# A minibinder against a BrnT family toxin

The target is a BrnT family toxin from Pseudomonadota.

Target sequence: MIEFDPDKARLNRLKHGIDFTDVEPVFFDPRAFTTDRPWPTPRGTELRHITTGTDALGRVVTVVWTRRGTNLRLISARRPREDERKHYEEVG

Starting binder sequence: MKKKLSKEEEDQVLLFLLYAAMAFFIAYVERYEKENGKEPDKEEVFEKVMKQLYKEYPKHKDYAKKYEKEIKDFLNNNSLEDLAEMVMDYFMDF

The two are predicted to dock like this:
Amino acid sequence: MIEFDPDKARLNRLKHGIDFTDVEPVFFDPRAFTTDRPWPTPRGTELRHITTGTDALGRVVTVVWTRRGTNLRLISARRPREDERKHYEEVG
Amino acid sequence: MKKKLSKEEEDQVLLFLLYAAMAFFIAYVERYEKENGKEPDKEEVFEKVMKQLYKEYPKHKDYAKKYEKEIKDFLNNNSLEDLAEMVMDYFMDF
């Protein structure tokens, strides 16, 4: 189950033009790829995952997320960098 | 020629103002707590934040006034730790 902070979703829409409500298909995209990063937060180190895949609107997007129990918590969603897009497009 | 901002340009001004407000808010609260050993009154901090936005970014003053309620709600609805995380994440450019 996907969860997110509404205020982070607002910031993400302002910054990147991507709605968190559109990104769920990325997690079911068989071409998607994920890189893991440990990440400092004010509450300590959190493992963050960076997944590039195709969203509900057919766009290639890169989603930053973390696991919260059985849920996937969305942190940001943005357009892929050139290297991320090329890697995604070359798979297959 | 006086141009009205597009929706996208106005959204970028709002994004900027939200992050600037968060940064000012965090700085005032942290300094106040260090100096006084207790949490400040949030309304007083908000007033200082808006005054600083007007002083530092006078070209955005009309938008800071337009979005004052959203800025206040954003600051009030989030813990200091959550605001700090948002500011940290913004500068890390994820």

Every effect below comes from comparing modelled interfaces, so structures and outcomes alike are computed rather than measured.

## Binder helices 3 and 4 and the target's charged residues

The first variant changes the binder's phenylalanine 74 to tyrosine, glutamate 81 to leucine, alanine 84 to asparagine and aspartate 93 to alanine. The predicted result is a large decrease in binding. In the starting design, Phe74 of helix 3 rests against target Asp7 and Leu11. On helix 4, Glu81 pairs with target Arg43 and Ala84 touches target Pro42, while Asp93 in the tail pairs with target Lys15. The variant cannot be placed reliably on the target, and no single substitution can be blamed. The starting design remains the template, the best design so far and the one on which the next variant is built.

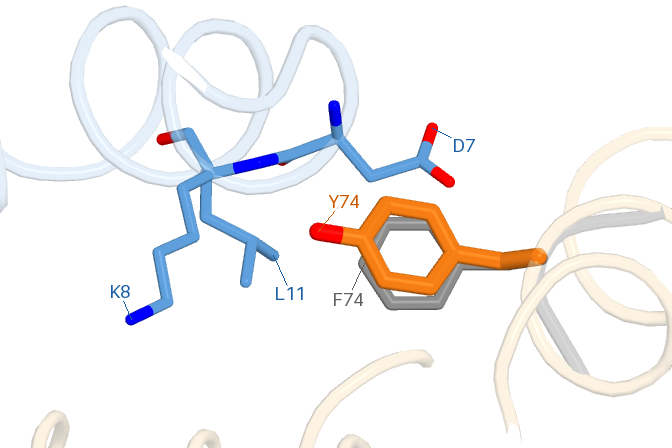
Phenylalanine 74 to tyrosine, overlaid on the template's pose near target Asp7, Lys8 and Leu11, with the old side chain gray, the new one orange and target residues blue. Dashes in these pictures mark polar contacts in a single prediction; the text goes by what most predictions agree on, which may be fewer bonds.

Taken alone, glutamate 81 to leucine is predicted to help binding. The salt bridge to target Arg43 gives way to packing against the same residue. Arginine has a hydrocarbon stem beneath its charged tip, and with binder Asp82 and Glu85 nearby to meet the charge, a nonpolar neighbour may be more useful than another acid. Leu81 enters the template.

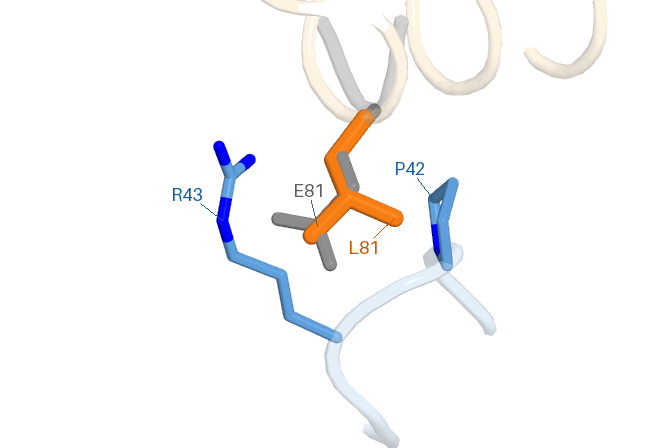
Glutamate 81 to leucine beside target Pro42 and Arg43.

The variant with aspartate 89 to tyrosine, on helix 4, shows a large loss in computed affinity. Asp89 forms a hydrogen bond with target Trp39 and a salt bridge with target Arg48. With tyrosine, no dependable bound arrangement emerges, which suggests that a bulky neutral ring cannot stand in for the compact carboxylate. Asp89 stays.

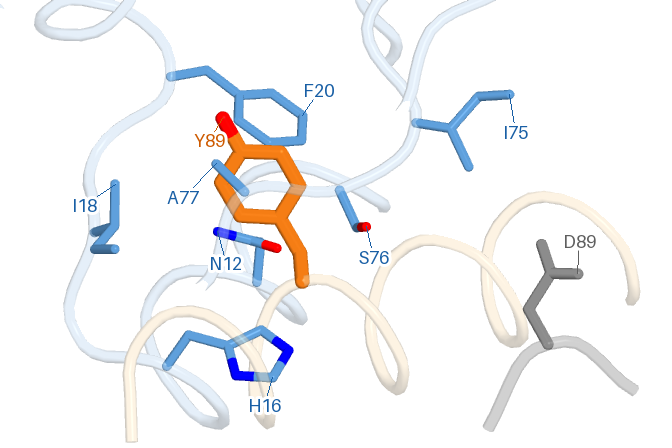
Aspartate 89 to tyrosine, overlaid on the template's pose near target His16, Ile75 and Ser76.

For glutamate 70 to aspartate, on helix 3, the predicted change in binding is essentially none. The shorter acid keeps the salt bridge to target Arg10 and also lies against it, while binder Leu15 loses touch with target Leu11. Either acid appears able to reach this flexible arginine, and the template keeps Glu70.

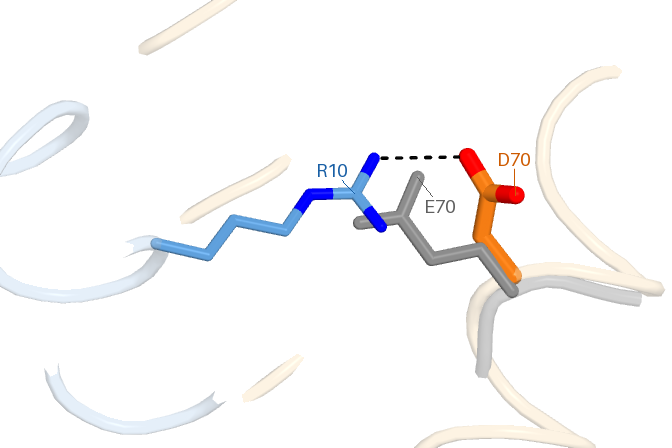
Glutamate 70 to aspartate beside target Arg10.

Changing tyrosine 90 to leucine, on helix 4, is expected to be neutral for binding. The ring's packing against target Lys15 is replaced by a backbone hydrogen bond to that residue, and binder Leu15 again parts from target Leu11. A backbone bond needs no particular side chain, so the ring may be dispensable. The substitution is not carried forward.

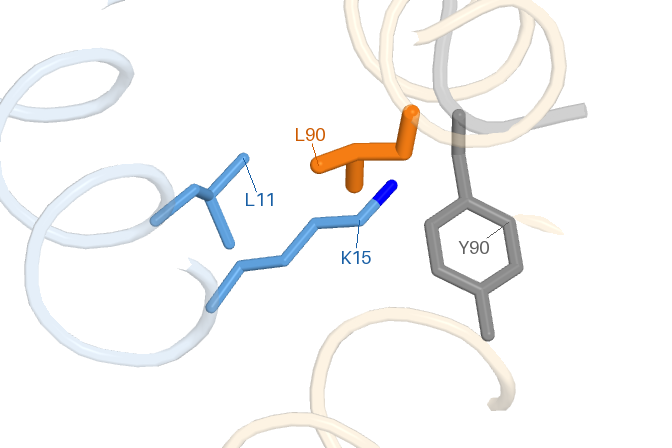
Tyrosine 90 to leucine near target Leu11 and Lys15.

A variant combining glutamine 12 to tryptophan, phenylalanine 74 to methionine, aspartate 89 to glutamate and aspartate 93 to glutamate gives a loss in modelled affinity. On helix 1, Gln12 hydrogen-bonds to the backbone of target Leu14, whereas Trp12 finds no lasting partner. Met74 preserves the contacts with target Asp7 and Leu11. Glu89 pairs with target Lys8 as well as Arg48 but gives up the bond to Trp39, and residue 93 shifts from grazing target Lys15 and His16 to grazing Trp39. The lost hydrogen bonds are plausible causes, though their effects cannot be separated. The template is unchanged.

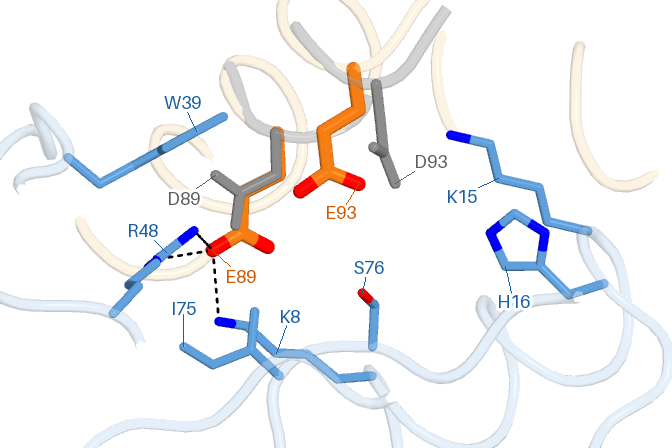
Aspartates 89 and 93 to glutamate among target Lys8, Lys15, His16, Trp39 and Arg48.

## Around target Asp7, Trp39 and Pro42

With asparagine 77 to arginine, on helix 3, predicted binding increases. Asn77 only brushes target Asp7, whereas the longer arginine lies against it and forms a salt bridge. The added reach and complementary charge probably explain the gain, which comes despite a lost contact between binder Leu15 and target Leu11. Arg77 joins Leu81 in the template.

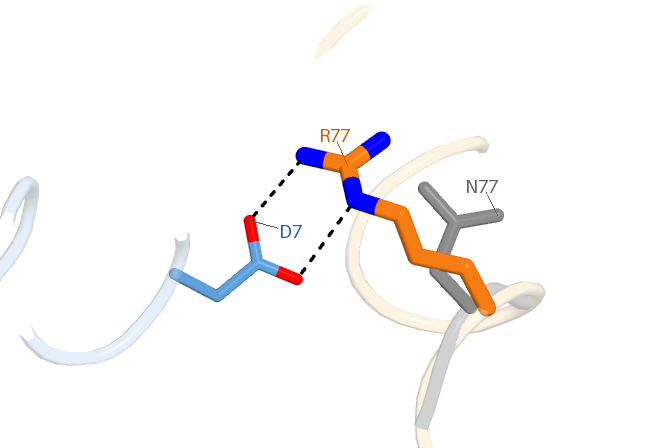
Asparagine 77 to arginine beside target Asp7.

The change of aspartate 89 to valine is predicted to hurt binding severely. Valine touches target Ile75 but can neither accept a hydrogen bond from target Trp39 nor pair with Arg48. Binder Glu85 also loses its salt bridge to target Arg43. Together with the tyrosine variant, this suggests that the site calls for a carboxylate and that nonpolar contact is a poor exchange. The template retains Asp89.

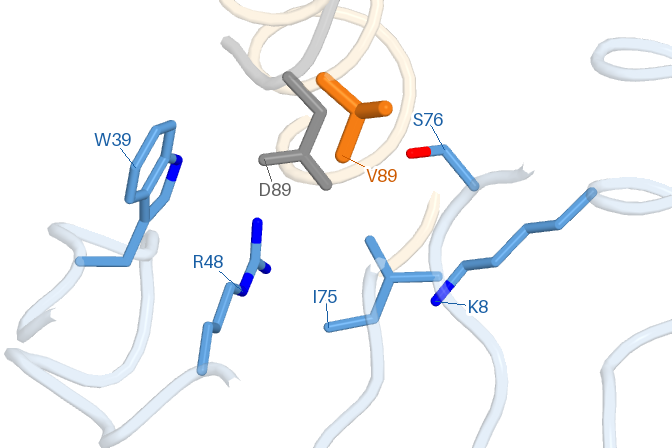
Aspartate 89 to valine among target Lys8, Trp39, Arg48 and Ile75.

Modelled against the target, a variant with aspartate 11 to glutamate, glutamine 12 to leucine, tyrosine 19 to phenylalanine and asparagine 78 to leucine suffers a large loss in affinity. In the template's helix 1, Asp11 touches target Leu14, Gln12 bonds to that residue's backbone, and Tyr19 rests on target Leu11. Asn78, in the loop after helix 3, hydrogen-bonds to target Asp7. Leucine side chains can make neither bond, which may matter, but the variant's placement is too uncertain to show what replaces them. None of these substitutions is kept.

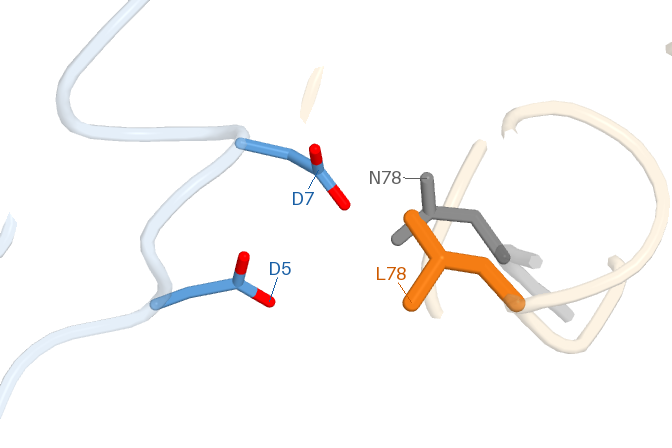
Asparagine 78 to leucine near target Asp5 and Asp7.

Phenylalanine 91 to glutamate produces no appreciable change in predicted binding. Although this position lies on helix 4, neither side chain keeps in contact with the target, which probably explains why so great a change in chemistry is tolerated. Phe91 remains.

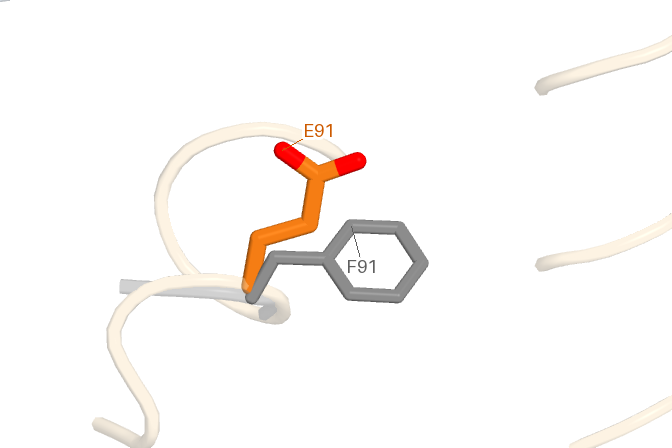
Phenylalanine 91 to glutamate, with no target residue near enough to draw.

Changing methionine 88 to lysine, on the same helix, is expected to weaken binding. Met88 lies across target Thr41 and Pro42. Lysine contacts target Pro40 instead, and binder Met92 loses its own contact with that proline. An uncharged side chain seems better suited to this proline-rich surface, and the template keeps Met88.

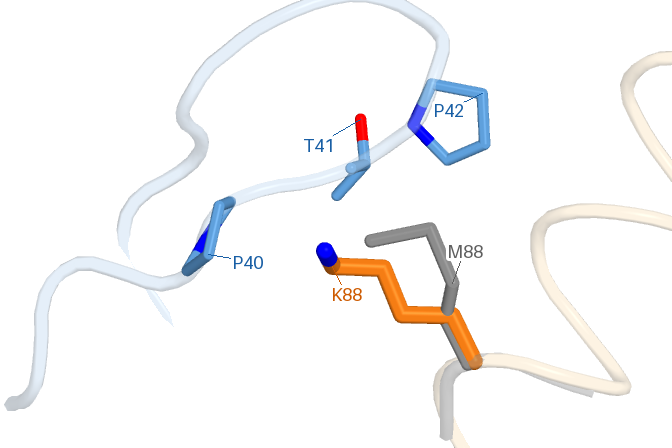
Methionine 88 to lysine beside target Pro40, Thr41 and Pro42.

The variant with asparagine 78 to arginine shows a steep loss in computed affinity. Locally the exchange looks attractive: a hydrogen bond to target Asp7 becomes packing on that residue and salt bridges with both it and target Asp5. However, binder Met22 and Met86 both lose contact with target Leu11. Accommodating arginine in this loop may disturb the neighbouring hydrophobic patch, at a cost the new ion pairs do not repay. Asn78 is retained.

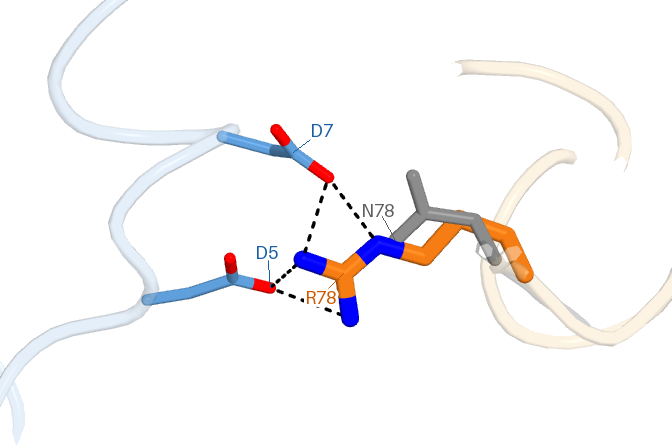
Asparagine 78 to arginine near target Asp5 and Asp7.

For arginine 77 to alanine, the prediction is a large decrease in binding. The methyl group hardly reaches target Asp7, so both the packing and the salt bridge disappear. A new hydrogen bond between binder Asp93 and target His16 evidently does not compensate. The result supports the value of a long, positive side chain here, and Arg77 stays.

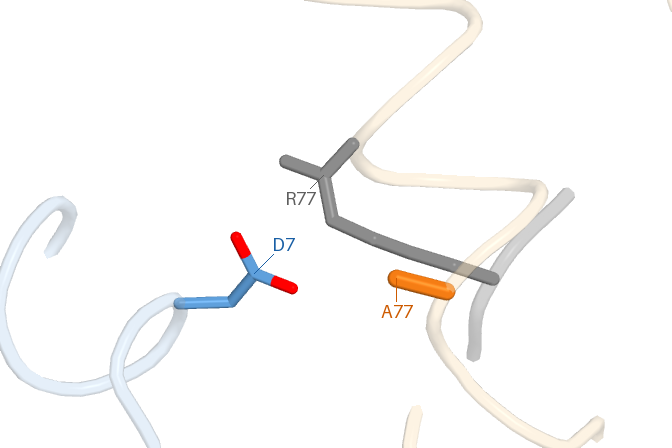
Arginine 77 to alanine beside target Asp7.

Methionine 92 to leucine, at the end of helix 4, is predicted to be neutral for binding. Both side chains sit against target Trp39 and Pro40, so this surface appears to accept either nonpolar shape. The template keeps Met92.

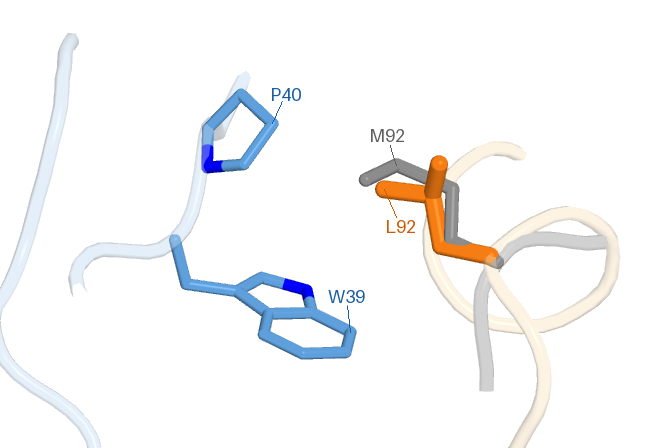
Methionine 92 to leucine beside target Trp39 and Pro40.

## The binder helices facing target Leu11 and Arg43

A variant carrying phenylalanine 74 to isoleucine, alanine 84 to methionine, methionine 86 to phenylalanine and aspartate 93 to glycine gives a gain in modelled affinity. Ile74 maintains the contacts with target Asp7 and Leu11, and Met84 offers a larger side chain to target Pro42. On helix 4, Phe86 keeps methionine's contacts with target Lys8 and Leu11 and extends to Asp7. Residue 93 only skims target Lys15, before and after.

Elsewhere, binder Ser79 gains a hydrogen bond to target Arg43. Binder Arg77 stops packing against target Asp7 but keeps its salt bridge, Glu85 loses its pairing with target Lys8, and Asp89 loses its bond to target Trp39. Fuller nonpolar packing may outweigh these losses, but the credit belongs to the group. All four substitutions enter the template.

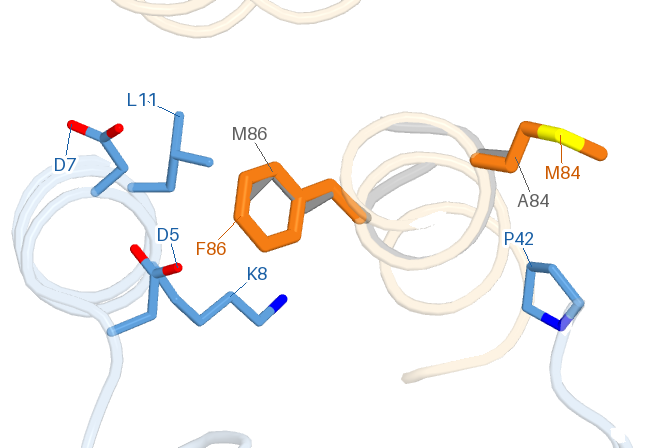
Methionine 86 to phenylalanine and alanine 84 to methionine near target Asp7, Lys8, Leu11 and Pro42.

With glutamine 12 to alanine, glutamate 85 to arginine, phenylalanine 86 to leucine and methionine 88 to histidine, predicted binding decreases sharply. Glu85, on helix 4, touches target Pro42 and pairs with Arg43 and Arg48, despite lying near target Glu46. Arg85 forfeits these contacts and puts a positive charge beside target Arg43. Ala12 loses the bond to the backbone of target Leu14, Leu86 no longer reaches target Asp7, and His88 keeps target Pro42 but not Thr41.

The disturbance spreads: binder Ser79 and Asp82 release target Arg43, and Met84 leaves target Pro42. Binder Leu15 gains contact with target Leu11 and Phe94 makes a backbone hydrogen bond to target Lys8, without rescuing the variant. Charge repulsion is a likely contributor, though it is not tested alone. The template stands.

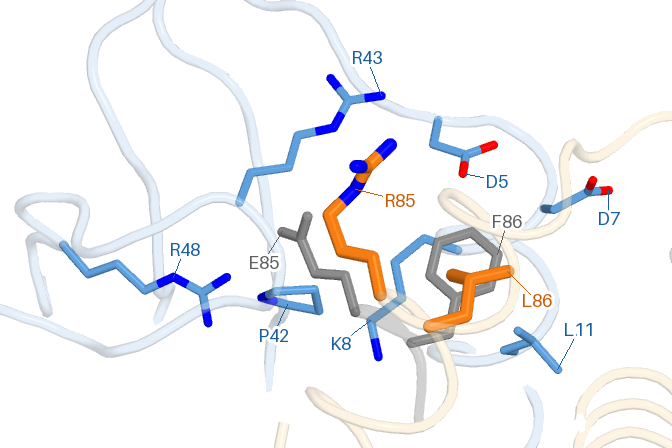
Phenylalanine 86 to leucine and glutamate 85 to arginine near target Asp7, Lys8, Leu11, Pro42, Arg43 and Arg48.

The change of alanine 21 to glycine, in helix 1, is expected to leave binding about the same. Neither residue engages the target consistently, and a new contact between binder Phe94 and target Arg48 brings no evident benefit. Ala21 is kept.

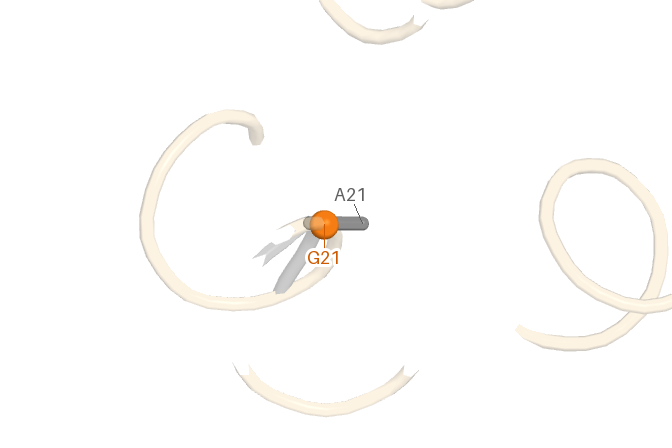
Alanine 21 to glycine, with no target residue near enough to draw.

## The interface as a whole

The best design carries Ile74, Arg77, Leu81, Met84, Phe86 and Gly93 in place of the starting residues. It is predicted to bind far better than the starting design, and its interface is modelled with confidence.

Final binder sequence: MKKKLSKEEEDQVLLFLLYAAMAFFIAYVERYEKENGKEPDKEEVFEKVMKQLYKEYPKHKDYAKKYEKEIKDILNRNSLLDLMEFVMDYFMGF

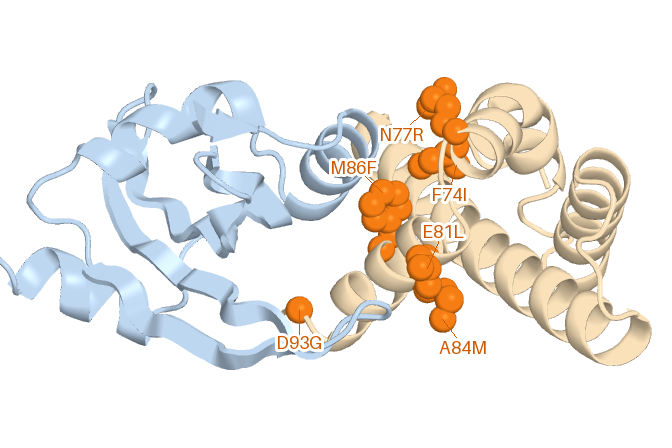
The final complex, with the target pale blue, the binder pale orange and the side chains that differ from the start as orange spheres.

The predictions favor a largely nonpolar face against the target helix that bears Leu11 and Leu14. Binder Leu18, Tyr19, Met22, Ile74 and Phe86 surround the former, and binder Leu14 and Leu15 cover the latter. Polar side chains line the edge: Gln12 reaches the target backbone, either acid at position 70 meets target Arg10, and a long, positive Arg77 joins a small, neutral Asn78 at target Asp7.

Along helix 4, they favor acids toward the target's arginines, with Asp82 facing Arg43, Asp89 facing Arg48 and Glu85 pairing with both. Between these acids they favor nonpolar side chains: leucine at 81 against target Arg43, methionine at 88 over target Thr41 and Pro42, and methionine or leucine at 92 against target Trp39. Ile74, Met84, Phe86 and Gly93 are supported only as a set, while the substitutions tried at binder positions 21, 90 and 91 make little difference.

The predictions argue against removing the charge of binder Asp89, trimming Arg77 to alanine, placing lysine at 88 and, less certainly, reversing the charge at 85 or giving up Gln12. They also show that charge pairing depends on position: arginine reaches target Asp7 from either 77 or 78, yet it is predicted to strengthen binding from the first and to weaken it greatly from the second.